Mutations in a minibinder against a nucleotidyltransferase family protein

The target, a nucleotidyltransferase family protein from Pseudomonadota: MSEALEHHLVQAIQRNRWNALILSRAAQLGFEDWWLTAGCIAQSVWNVACDRDIHAGILDYDLFYFDPDTSWDAENEVISEAARIFSDVPVEVQVRNQARVPLWYEKKFGISFGSVHRASDGIDRFPCATVAVGVRLLNEKLEVYSPFGLTSLFEGVLKPNRTLPIPDVYEEKTRRWQREWPHLRREPW

The 65-residue starting binder: MRRYEDLTKEEKEELSVTPFLSPEGDTWLTLGEIAEYNANGREPLTPAQRAEVEALFAERGIRLE

The target's site comprises a helix bearing Trp72, Asp73 and Glu75, a strand from Glu92 to Arg96, and a helical stretch including Leu103 and Trp104. All structures and binding changes here come from computation, not experiment. Each variant is built on and compared with the reference, the best design so far. Mutated residues are the binder's, and their partners the target's.

1. The first variant combines p.Lys9Tyr and p.Leu29Thr. Lys9, in helix 1, forms a salt bridge with Asp73, while loop residue Leu29 grazes Gln94 and Arg96. This sequence is predicted to bind far more loosely and has no reliable pose. Tyrosine cannot replace the positive charge, a plausible cost, although either mutation may be responsible.

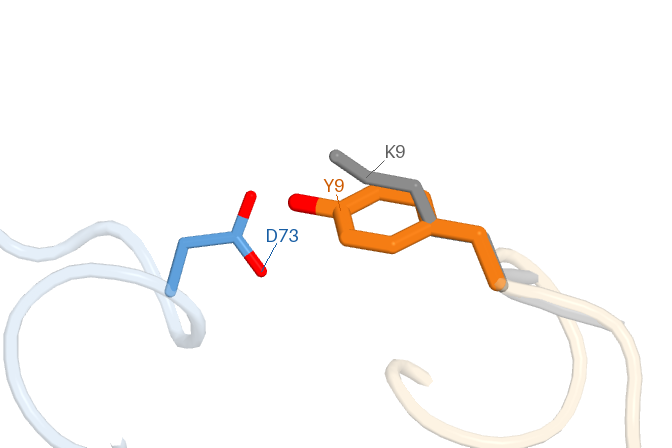
Binder p.Lys9Tyr near target Asp73, overlaid on the reference pose, with the old side chain gray, the new orange and target residues blue. Dashes in these pictures mark polar contacts in a single prediction; the text counts only contacts that most of the models share.

2. Asn40, in helix 2, rests against Ser80 and Ala83. When p.Asn40Tyr is introduced, predicted binding is essentially unchanged. The ring keeps both partners and also reaches Ile79, so the position seems to accommodate bulk without rewarding it.

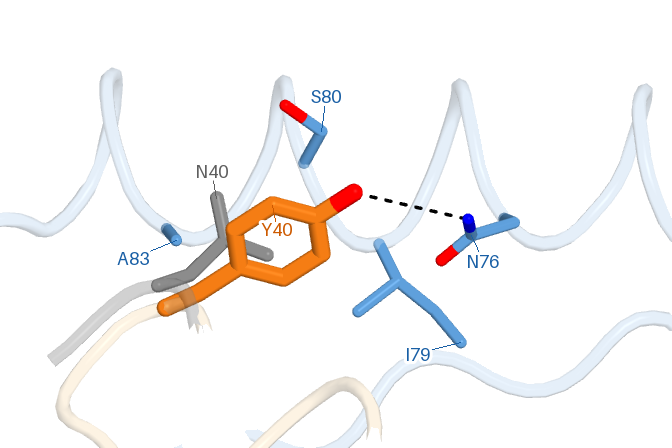
Binder p.Asn40Tyr with target Asn76, Ile79, Ser80 and Ala83.

3. Introducing p.Lys9Arg, at the salt bridge to Asp73, leaves predicted affinity about the same. Arginine preserves the bridge, and binder Thr27 gains a hydrogen bond to target Asp62. Either positive side chain apparently serves, and the reference retains lysine.

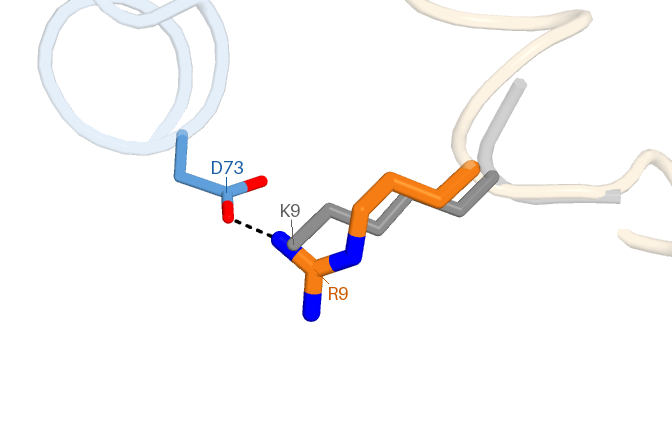
Binder p.Lys9Arg with target Asp73.

4. The mutation p.Leu29Ile alters the residue skimming Gln94 and Arg96. The sequence is expected to bind about as tightly as the reference, which stays. Isoleucine is equally peripheral, which may explain the tolerance. New hydrogen bonds from binder residues 25 to 27 bring no evident benefit.

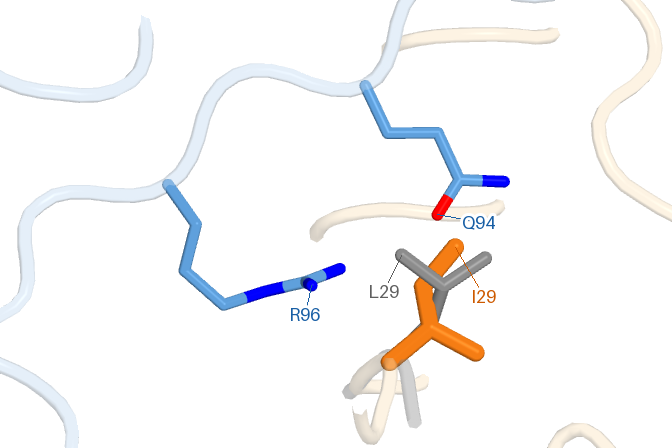
Binder p.Leu29Ile with target Gln94 and Arg96.

5. Loop residue Pro23 lightly touches Glu172, and Gly32, in helix 2, lightly touches Trp72. With p.Pro23Gln and p.Gly32Trp, modelled binding weakens. Gln23 makes a backbone hydrogen bond with Arg176, and Trp32 packs against Trp72, Glu75, Asn76 and Ile79. However, binder Ser16, Glu33 and Glu36 lose their packing on Trp72, while Lys9 and Lys12 gain some. The large ring may displace better-fitting neighbours, though its effect is not isolated.

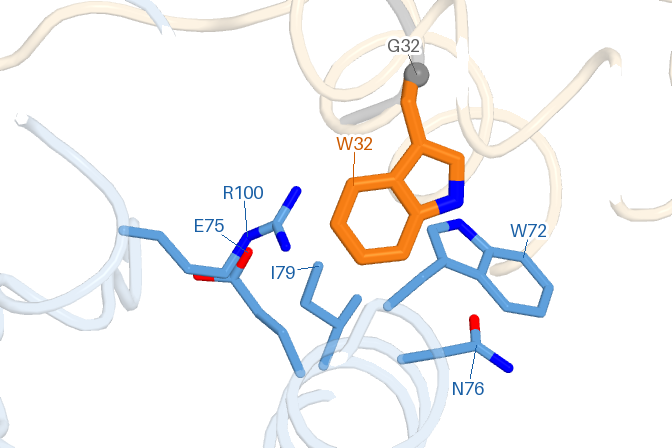
Binder p.Gly32Trp with target Trp72, Glu75, Asn76, Ile79 and Arg100.

6. Introducing p.Thr30Met, at a loop position lying against Trp104, increases predicted affinity, and this variant becomes the reference. Methionine keeps that contact, while binder Val17 gains packing on Trp104, Trp28 gains packing on Lys108, and Thr27 bonds to target Asp62. A flexible nonpolar chain may fit the indole ring better in these surroundings.

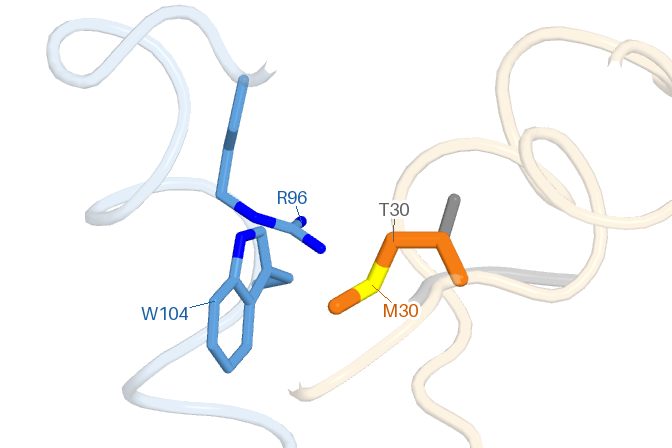
Binder p.Thr30Met with target Arg96 and Trp104.

7. The next mutations are p.Val17Gln and p.Pro19Arg. Val17, in helix 1, contacts Leu103, Trp104 and Lys107, and loop residue Pro19 contacts Trp104 and Lys108. The sequence is predicted to bind much more loosely, with no dependable pose. A polar amide on a hydrophobic patch and a positive charge beside lysines are both plausible liabilities.

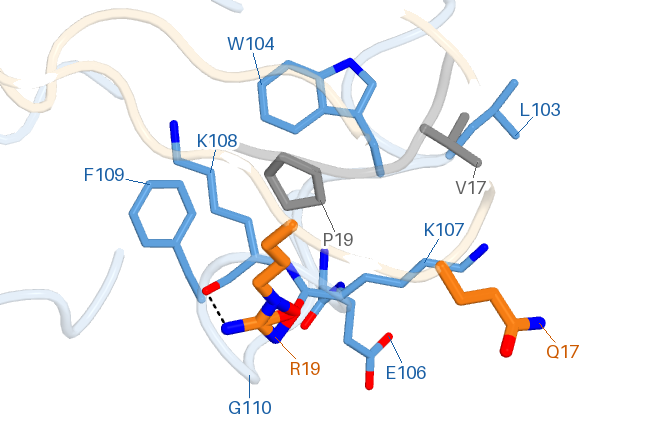
Binder p.Val17Gln and p.Pro19Arg with target Leu103, Trp104, Lys107 and Lys108.

8. In helix 1, Glu13 lies against Trp72, and Val17 against Leu103, Trp104 and Lys107. When p.Glu13Asp and p.Val17Ile are introduced, computed binding improves, and both are carried forward. Ile17 packs on Leu103 and Trp104, while Asp13 leaves Trp72 and sits near the like-charged Asp73. A larger hydrophobic residue might offset that repulsion, but the contacts do not clearly explain the gain.

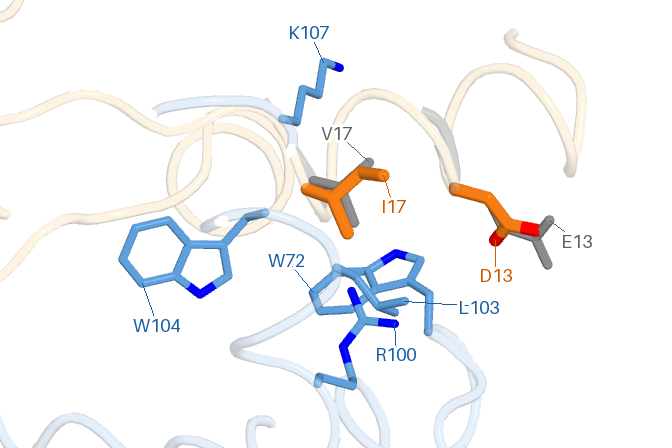
Binder p.Glu13Asp and p.Val17Ile with target Trp72, Leu103, Trp104 and Lys107.

9. Loop residue Leu21 brushes Glu172, and Glu36, in helix 2, packs against Trp72 and Asn76. Introducing p.Leu21Val and p.Glu36Leu sharply decreases predicted affinity and leaves the pose uncertain. Leucine may suit the polar Asn76 poorly, or valine may reshape the loop.

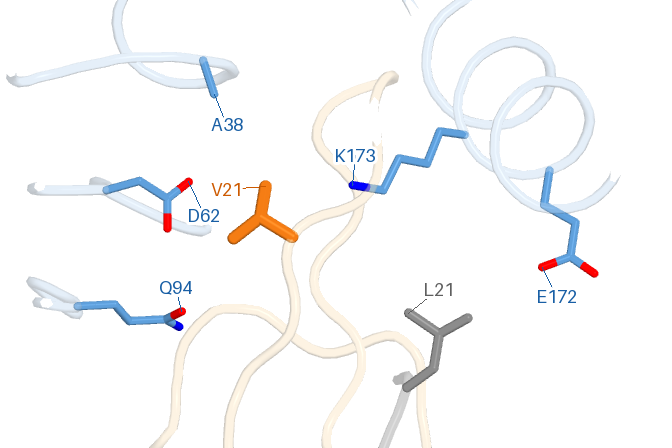
Binder p.Leu21Val overlaid on the reference pose, with target Gln94, Glu172 and Lys173.

10. The mutation p.Met30Thr restores the original residue against Trp104. This sequence is predicted to bind more loosely, so methionine stays. Threonine still touches Trp104, and binder Glu43 gains a backbone hydrogen bond with Glu92. As in variant 6, the longer chain seems to fit this background better.

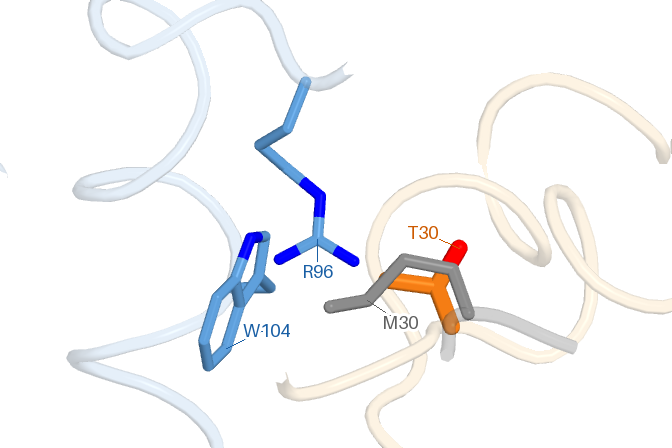
Binder p.Met30Thr with target Arg96 and Trp104.

11. Glu14, in helix 1, forms a salt bridge with Lys107. In the loop, Glu24 grazes target Leu59 and Arg176, and Asp26 rests on Trp177. With p.Glu14Pro, p.Glu24Leu and p.Asp26Glu, modelled binding is greatly weakened and no credible pose emerges. Proline removes the charge and may distort the helix, although the other mutations could contribute.

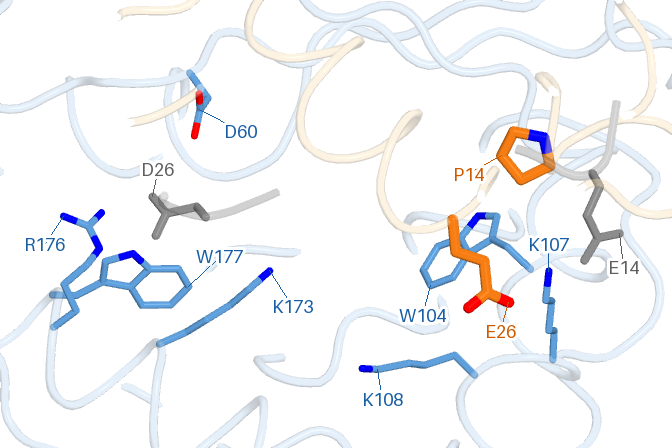
Binder p.Glu14Pro and p.Asp26Glu overlaid on the reference pose, with target Lys107, Lys173, Arg176 and Trp177.

12. This variant carries p.Glu14Phe, p.Trp28Phe and p.Glu33Met. Glu14 pairs with Lys107, and Glu33, in helix 2, with Arg96. Loop residue Trp28 packs on Trp104 and Phe109 and makes a backbone hydrogen bond with Arg96. Introducing the three greatly lowers predicted affinity, and the pose is unresolved. Giving up both salt bridges while shrinking the aromatic ring may remove too much at once.

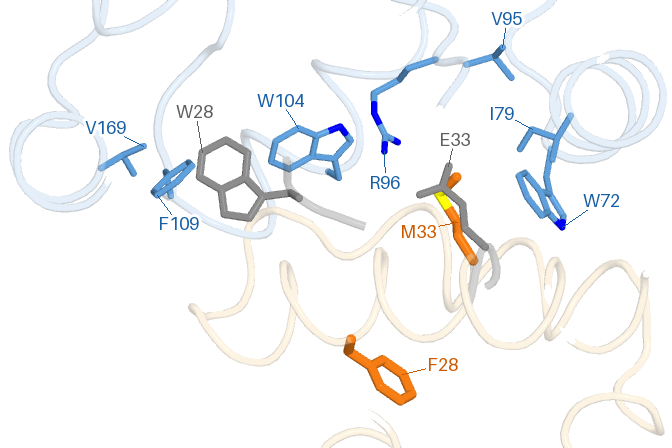
Binder p.Trp28Phe and p.Glu33Met overlaid on the reference pose, with target Trp72, Arg96, Trp104 and Phe109.

13. Here p.Met30Thr joins p.Glu33Gln and p.Leu56Val. Met30 touches Trp104, Glu33 pairs with Arg96, and Leu56, in helix 3, has no stable target contact. The sequence is predicted to bind more tightly and becomes the reference. Gln33 trades the salt bridge for packing on Trp72 and a hydrogen bond to Glu75. Thr30 still touches Trp104, binder Ile17 no longer does, and Val56 stays off the interface. Since p.Met30Thr alone was unfavorable, the gain probably involves the other mutations. A neutral amide plausibly suits Glu75 better than an acid does, but an indirect effect of Val56 remains possible.

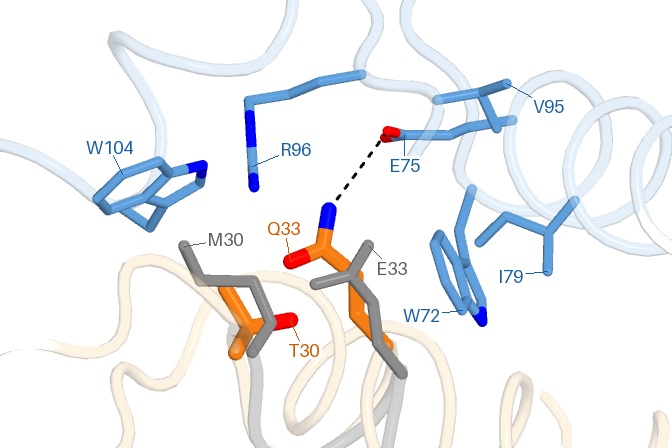
Binder p.Met30Thr and p.Glu33Gln with target Trp72, Glu75, Arg96 and Trp104.

14. In helix 2, Gly32 skims Trp72, while Glu36 packs on Trp72 and Asn76 and hydrogen-bonds to the latter. When p.Gly32Leu and p.Glu36Thr are introduced, predicted binding is much weaker. Leu32 meets Trp72, and Thr36 keeps Asn76 but exchanges Trp72 for Ile79. The pose shifts, and binder Lys9 loses its bridge to Asp73. As in variant 5, bulk at position 32 may crowd Trp72, though shortening residue 36 could also matter.

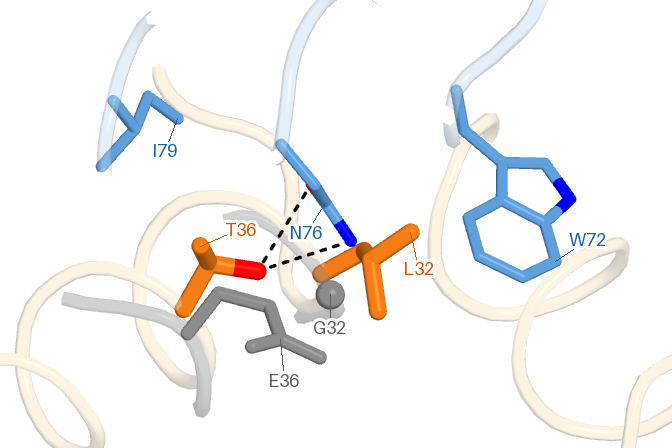
Binder p.Gly32Leu and p.Glu36Thr with target Trp72, Asn76 and Ile79.

15. Asn40 lies against Ser80 and Ala83, and loop residue Arg42 pairs with Glu92 and hydrogen-bonds to the backbone of Val89 and Val91. Introducing p.Asn40Tyr and p.Arg42Ser decreases expected affinity severely. Tyr40 again adds Ile79, but Ser42 offers only a hydrogen bond to Glu92. Because tyrosine was neutral in an earlier background, losing arginine's reach and charge is the likelier cause.

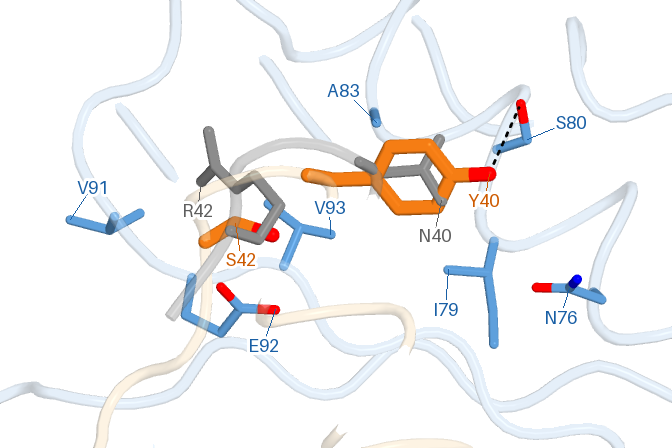
Binder p.Asn40Tyr and p.Arg42Ser with target Ile79, Ser80, Ala83, Val91 and Glu92.

16. The mutations are p.Asp13Glu, p.Trp28Pro and p.Glu43Gln. Asp13 sits near Asp73, Trp28 contacts Trp104, Tyr105, Phe109 and Arg96, and loop residue Glu43 grazes Glu92. The sequence is predicted to bind more loosely and is not kept. Glu13 regains Trp72, and Gln43 makes a backbone hydrogen bond with Glu92. Pro28 keeps the backbone bond with Arg96 and packs there, but abandons the aromatic cluster. That loss is a plausible, though unisolated, cause.

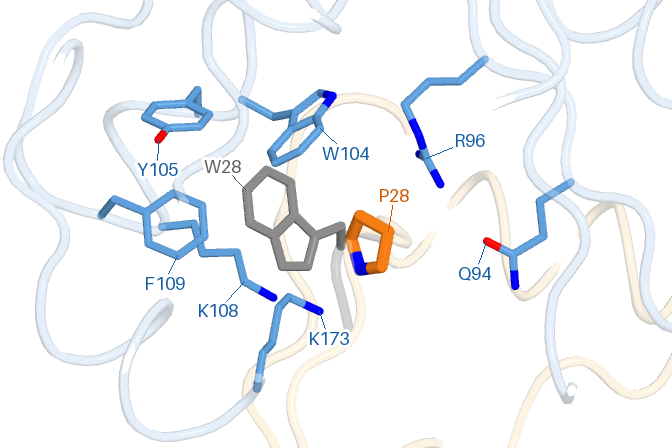
Binder p.Trp28Pro with target Arg96, Trp104, Tyr105 and Phe109.

The best design overall is variant 13: MRRYEDLTKEEKDELSITPFLSPEGDTWLTLGQIAEYNANGREPLTPAQRAEVEAVFAERGIRLE

It differs from the start by p.Glu13Asp, p.Val17Ile, p.Glu33Gln and p.Leu56Val, and is predicted to bind far better, with a confidently modelled interface.

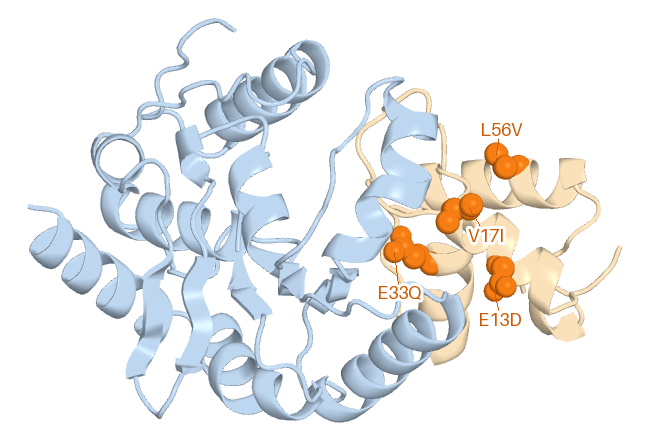
The final complex, with the target pale blue, the binder pale orange and side chains differing from the start as orange spheres.

Against this target, the predictions favor nonpolar packing flanked by matched polar partners, although most evidence comes from combined mutations. The binder's core contacts are tryptophan at 28 against target Trp104, Tyr105 and Phe109, a branched hydrophobic residue at 17 against Leu103, and proline at 19 beside Lys107 and Lys108. At binder position 30, methionine outperforms threonine in direct comparisons, although the best design has threonine.

Around these, the predictions favor lysine or arginine at binder position 9 for target Asp73, glutamine at 33 for Glu75, glutamate at 36 for Trp72 and Asn76, and arginine at 42 for Glu92 and the nearby backbone. Binder positions 29 and 40 tolerate isoleucine and tyrosine, respectively, without gain. The changes to avoid are those accompanying predicted losses: bulk in place of Gly32, a smaller residue at 28 or 42, polarity at 17 with positive charge at 19, and replacement of Glu14 or Glu36.